Biochemist: The target is an AAA domain-containing protein from Paenibacillus, possibly just one domain of it.

Its sequence is: MEVIVLSQQLSYEKTHLLISNFLNESNDKVFCFLTAEHTIGNSFVLKRYCKDNVYAIYMNLMSTRSTKSLILQLLHAIEVPFVKQYQNDYLVHLLCSELMRKKISHFVFDNIQELEASKNIFEIFELLRYLNINTDVQYICVGSNMSESLSTEITRRSEFLNVI

The starting design, an 86-residue minibinder, is: MVTFEDVKRLAREARRLLVDEGDPEAARRAARRFFRKYPDEADPLSDLIARLHREAKRAGDPGMIYAARFLFRMWYFLFFIPGRRA

Folding the sequences together gives this model.
């Protein structure tokens, strides 16, 4: 008898395996996408993964409205002090330099669907691709209930789309 | 309309100027000239340069990785950084 596992809940072991397989076998890829509903339990699994993997940074995207906001949140997440009035190109340069210095290997983005509130989803994903090209940082994007527009931007930049 | 062969040709020129000749300003001029020929094709250019970077990483080609990184930086700051686009 096979047990049908409901796809609404991330398991730690399956999540760890999926991320590990992506990082080990797809280092030429920028994004790995995991479909999962937003729950307290799912966020706990993602946070625990990042606690157990010191070069992984957990980020909840629920308040991201702009590219500038994302740059600042990334700098904050990796504990880099900054002056928020600086030009975006300086802040992006600082972010690249510090990602390499701190040896950050990947981000785990919780609630990627919240980027739909952004004024320019294309700009946000191009920033993330720019960071990858300069630093080799990869992204694990977790979310559900995404619009066709967001799904298109993820799909054109990712060879993996995992449904859980 | 810009093609992947167009981007590869630019990347080989950029690699030569950056690596063989040590002339980054000439590489910047060549990239800038190329991108200005395609002012309305920022989106496909981004994808083509990213594809070049992926293929160079897959092939283990450090010179082309460097050139693709250089071209994506030029693309990003020409088309995309707020305050530099009209």

Where does it sit?

Structural biologist: Binder helices 3 and 4 lie against the target helix carrying F122, E126, R129, Y130 and I133, with charged target residues such as D28, D89 and R156 around it. All structures and binding changes here are computed predictions, not measurements.

Biochemist: Which binds more strongly, the start or a mutant with R to V at position 69 and R to H at position 73?

Structural biologist: The start, by a wide predicted margin. Binder R69 touches target I133 and hydrogen-bonds to its backbone, while binder R73 rests on target Y130. Shorter side chains may not reach, though the mutant cannot be placed reliably.

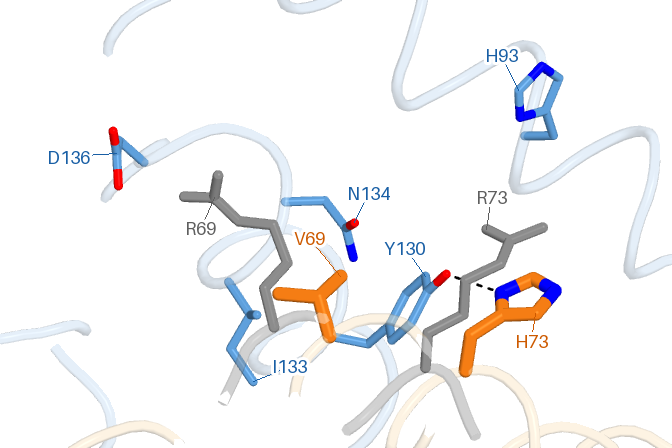
R to V at position 69 and R to H at position 73, with old side chains gray, new ones orange, and target residues including Y130 and I133 blue. These views use one predicted model apiece and draw its polar contacts as dashes; only those that persist from model to model count as bonds in the text.

Biochemist: True or false: R to E at position 54 with R to V at position 58 changes binding very little.

Structural biologist: False; predicted binding deteriorates sharply. Both arginines meet target D28, binder R58 through a salt bridge. The mutant's placement is uncertain, but losing positive charge and adding an acid near that aspartate probably hurts.

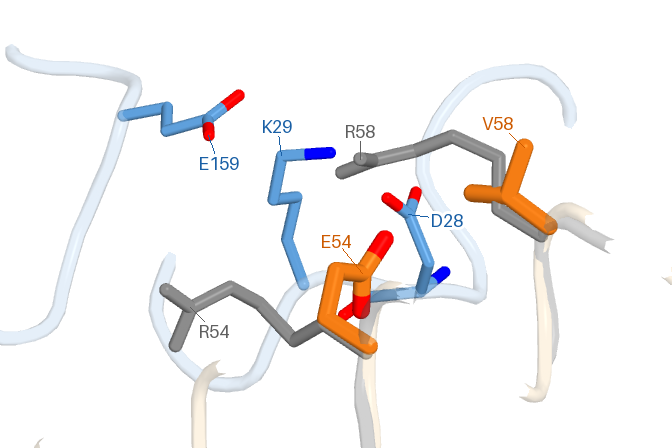
R to E at position 54 and R to V at position 58, overlaid on the earlier pose near target D28, K29 and E159.

Biochemist: Should I prioritize R to L at position 69 with F to Y at position 80?

Structural biologist: No; expected binding falls steeply, with no trustworthy pose. Leucine cannot make arginine's hydrogen bond to target I133, and tyrosine adds a hydroxyl where phenylalanine meets target F122, E123 and E126. Either could be responsible.

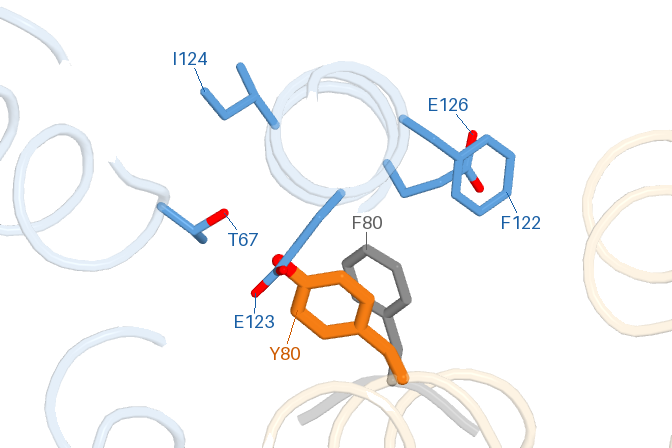
F to Y at position 80, overlaid on the earlier pose near target F122, E123 and E126.

Biochemist: Would A to I at position 50 with K to S at position 57 make a stronger or weaker binder?

Structural biologist: Much weaker in the prediction, which settles on no convincing arrangement. Binder A50 sits against target R129, where branched isoleucine may be crowded. Serine would also forfeit lysine's salt bridge to target D136, and probably its hydrogen bond to the target's N27 backbone.

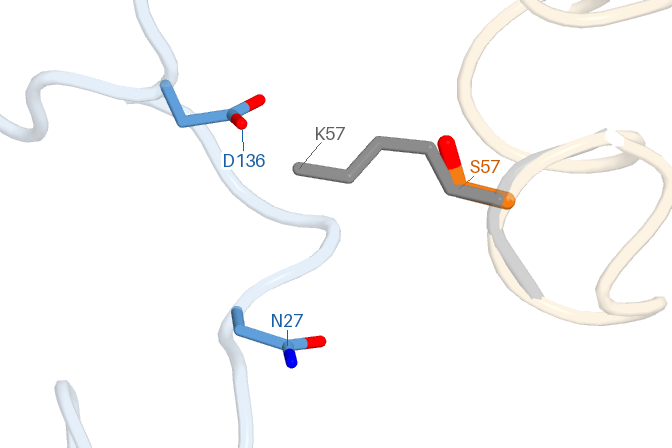
K to S at position 57, overlaid on the earlier pose near target N27 and D136.

Biochemist: Which way does affinity move with F to M at position 72 and F to N at position 80?

Structural biologist: Downward, as modelled, so the start remains the running best. Binder F72 touches target Y130 and I133, whereas methionine keeps only I133. Small, polar N80 holds none of phenylalanine's contacts, and binder F77 leaves target Y130. Reduced nonpolar packing is the likely cost.

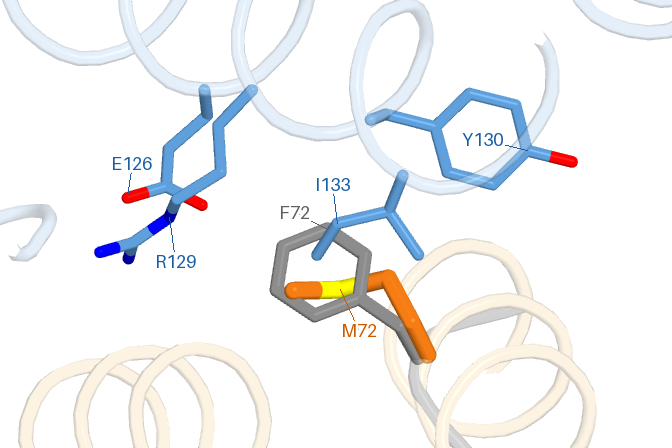
F to M at position 72, near target Y130 and I133.

Biochemist: Would D to R at position 43 with R to G at position 84 disrupt binding?

Structural biologist: No, predicted binding improves greatly, making this the running best. Binder R43 keeps aspartate's contact with target F122 and adds a salt bridge to target E153, despite the target's positive R156 nearby. Binder A50 and R54 gain target F160, and R54 bridges to target D28. Position 84 has no lasting contact either way, so I suspect position 43, though neither replacement is isolated.

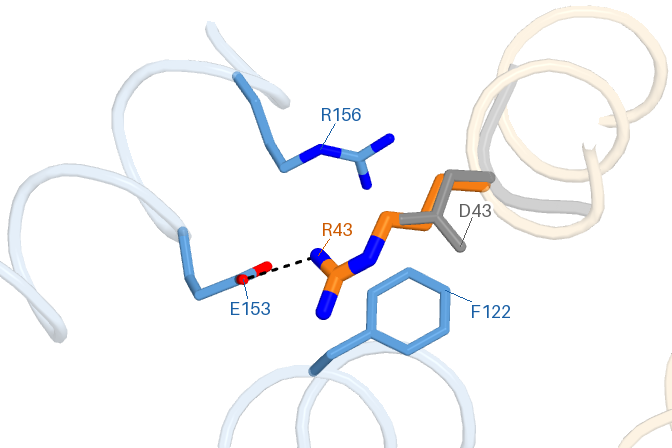
D to R at position 43, near target F122, E153 and R156.

Biochemist: Rank R to Y at position 54 with F to L at position 80 against the running best.

Structural biologist: They look equivalent in the prediction, so neither replacement is kept. Arginine reaches target D28, K29, E159 and F160, while tyrosine touches only D28. Leucine retains target E123 and E126 but loses F122. The contacts don't explain why these losses cost so little.

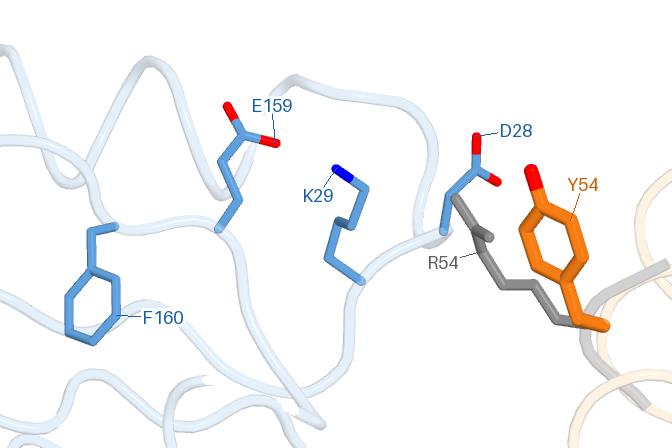
R to Y at position 54, near target D28, K29, E159 and F160.

Biochemist: True or false: S to Y at position 46 with R to I at position 85 makes little difference.

Structural biologist: False; computed binding is far weaker, and the pose is unresolved. Binder S46 hydrogen-bonds to target E126 and R129, in a space that may not fit a ring. Binder R85 only grazes target D89, making it the less likely cause.

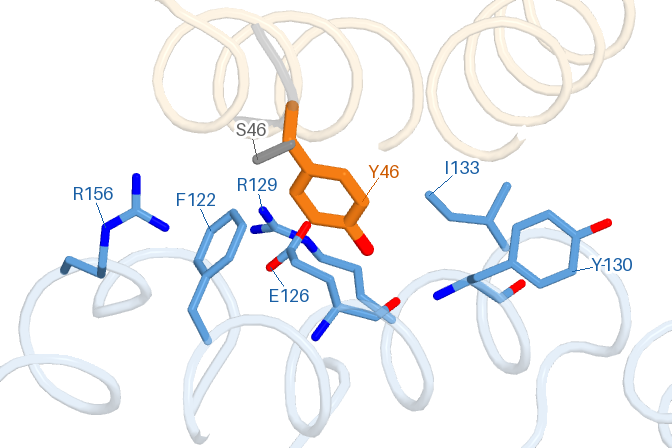
S to Y at position 46, overlaid on the earlier pose near target E126 and R129.

Biochemist: Does R to M at position 69 with R to P at position 73 deserve priority?

Structural biologist: No; predicted binding drops heavily, without a dependable complex. Neither new side chain can reproduce the arginines' hydrogen bonds to the target's I133 backbone and N134, and proline may distort binder helix 4.

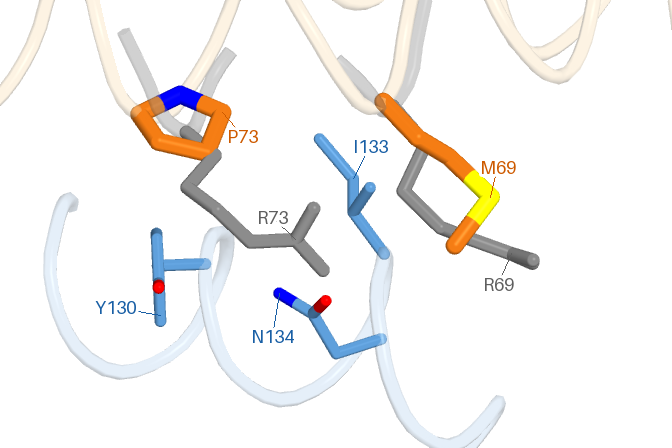
R to M at position 69 and R to P at position 73, near target Y130, I133 and N134.

Biochemist: Stronger or weaker with P to E at position 24 and P to R at position 44?

Structural biologist: Stronger, as predicted, and this becomes the running best. Neither position holds the target before or after, but both lie in helices, which removing proline may steady. Binder F77 trades target Y130 for H93, and the binder's R85 backbone hydrogen-bonds to target D89 and H93. Meanwhile, binder R54 loses its salt bridge to target D28, and binder R73 its hydrogen bond to target N134.

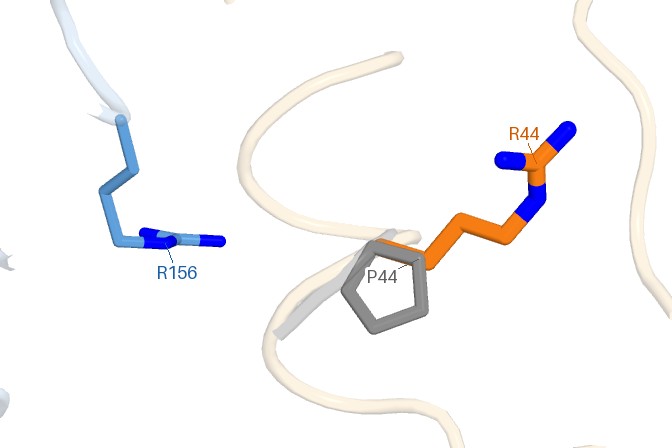
P to R at position 44, near target R156.

Biochemist: Where does affinity go with R to K at position 73 and F to I at position 80?

Structural biologist: Upward in the model, so both replacements join the running best. Lysine keeps arginine's contact with target Y130 and adds N134. Isoleucine holds target F122 and E123 but releases E126, and binder F77 regains target Y130. Helix 4 may seat better, through either replacement or both.

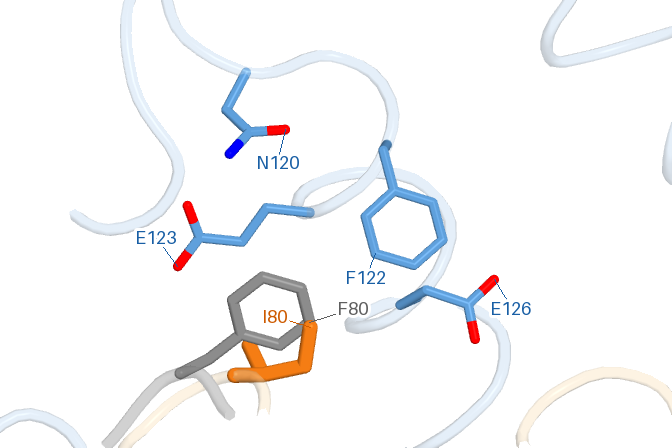
F to I at position 80, near target F122, E123 and E126.

Biochemist: Would R to T at position 43 with F to Q at position 77 disrupt binding?

Structural biologist: Yes, predicted binding weakens. Threonine still touches target F122 and R156 but lacks the salt bridge to E153. Glutamine gives up phenylalanine's packing against target D89, H93 and Y130. Both losses plausibly matter.

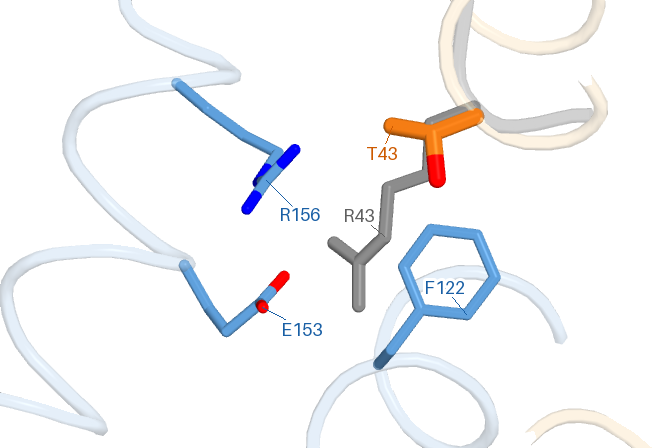
R to T at position 43, near target F122, E153 and R156.

Biochemist: How does R to W at position 54 with I to Y at position 80 rank?

Structural biologist: Far below the running best in predicted binding. Tryptophan touches target N27 and D28 but loses arginine's hold on E159 and F160. Tyrosine keeps isoleucine's partners and hydrogen-bonds to target N120, yet binder I81 leaves target N88 and D89, and binder R58 loses its salt bridge. The bulkier pair may shift the fit.

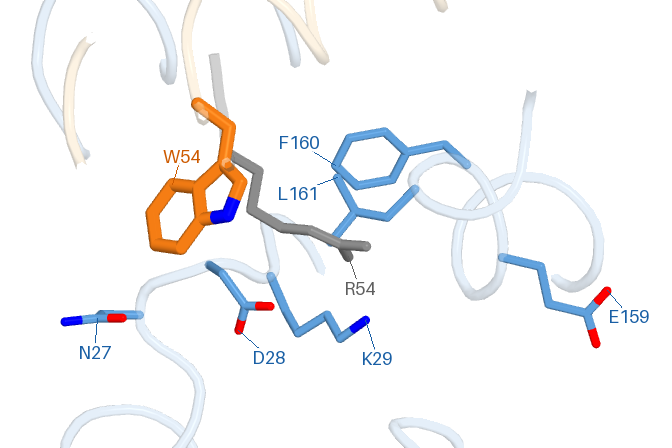
R to W at position 54, near target N27, D28, E159 and F160.

Biochemist: True or false: H to W at position 53 with I to H at position 81 hardly alters binding.

Structural biologist: False; modelled binding deteriorates greatly. Tryptophan meets target I133 just as histidine does, while position 81 keeps target N88 but loses D89. Those modest changes don't explain so large a drop.

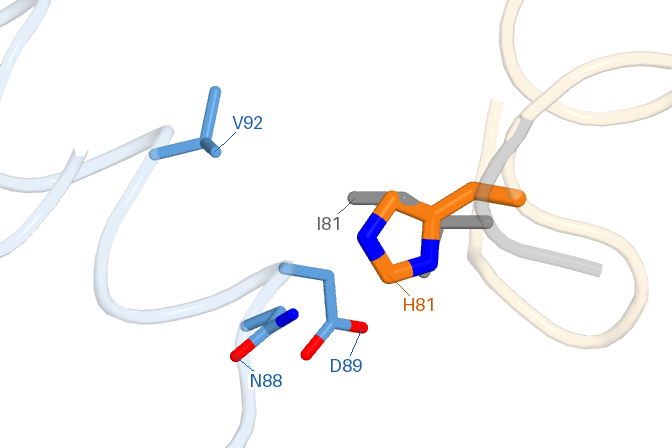
I to H at position 81, near target N88, D89 and V92.

Biochemist: Should I prioritize R to E at position 32 with L to V at position 45?

Structural biologist: There is no particular reason to; expected binding is about the same, and the running best stays. Neither position engages the target steadily in either design, although binder I80 picks up target E126.

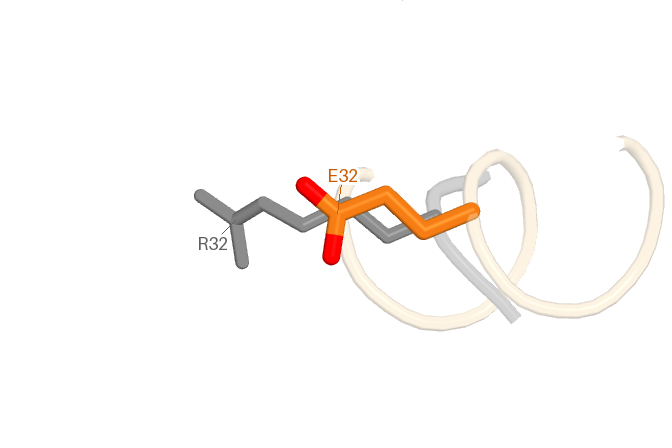
R to E at position 32, with no target residue close enough to draw.

Biochemist: Would you call H to M at position 53 with F to S at position 77 stronger or weaker?

Structural biologist: Much weaker, by prediction. Methionine preserves the contact with target I133, but serine loses phenylalanine's partners, target D89, H93 and Y130. Binder K73 also slips off Y130. This again suggests that position 77 needs a large nonpolar group, though methionine may contribute.

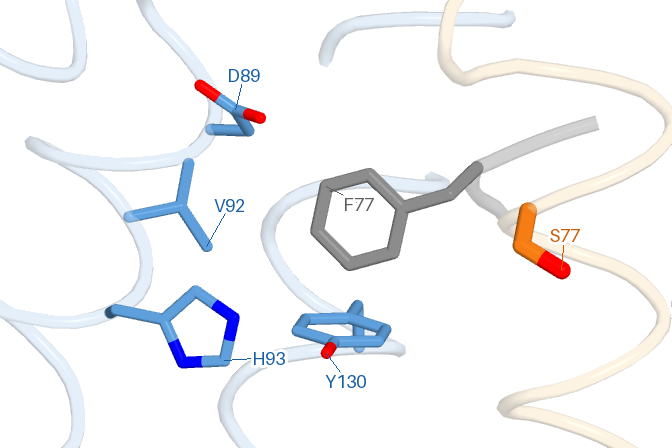
F to S at position 77, near target D89, H93 and Y130.

Biochemist: Which direction does affinity take with S to D at position 46 and W to Y at position 75?

Structural biologist: Steeply downward, as computed. Aspartate loses serine's hydrogen bonds and puts negative charge beside target E126, which may outweigh its new salt bridge to target R157. Binder D47 and A50 also lose target R129. Tyrosine hydrogen-bonds to target E126 but lacks tryptophan's contact with F122.

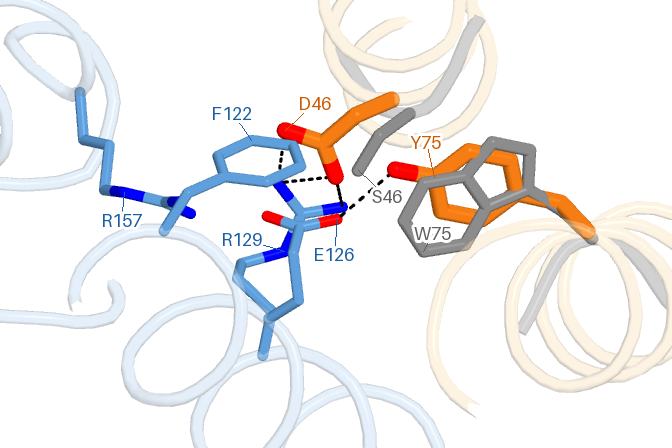
S to D at position 46 and W to Y at position 75, near target F122, E126, R129 and R157.

Biochemist: Which design ranks highest overall?

Structural biologist: The one carrying binder E24, R43, R44, K73, I80 and G84. It is predicted to bind far better than the start, with a confidently modelled interface.

Its sequence is: MVTFEDVKRLAREARRLLVDEGDEEAARRAARRFFRKYPDEARRLSDLIARLHREAKRAGDPGMIYAARFLFKMWYFLFIIPGGRA

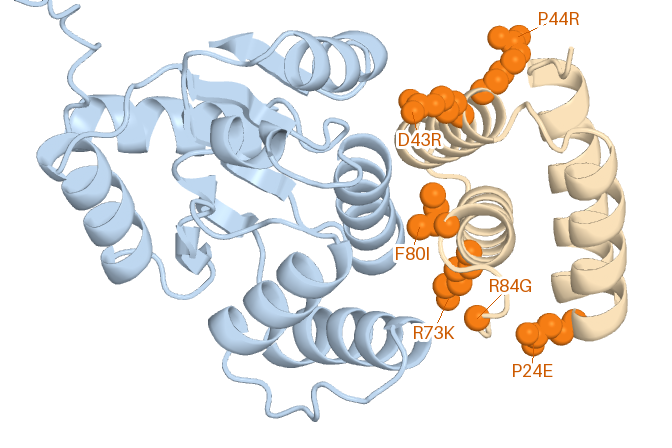
The final complex, with the target pale blue, the binder pale orange and side chains differing from the start as orange spheres.

Biochemist: So what does this target want from a binder?

Structural biologist: The replacements come in pairs, so individual preferences are inferences. On binder helix 3, the predictions favor long, positive side chains facing target acids: R43 to E153, K57 to D136 and R58 to D28. Binder R54 pairs with target E159, though tyrosine there is tolerated in one mutant. Near target R129, they favor the binder's small S46 and A50, beside its acidic D47.

On helix 4, they favor binder R69 bonding to the target backbone, with K73 and aromatic F72 and F77 around target Y130. Binder W75 and I80 cover target F122, and binder I81 meets target N88 and D89.

They disfavor bulk at binder positions 46 and 50, acids at 46 and 54, polar replacements at 77, asparagine or tyrosine at 80, and proline at helical positions 24, 44 and 73.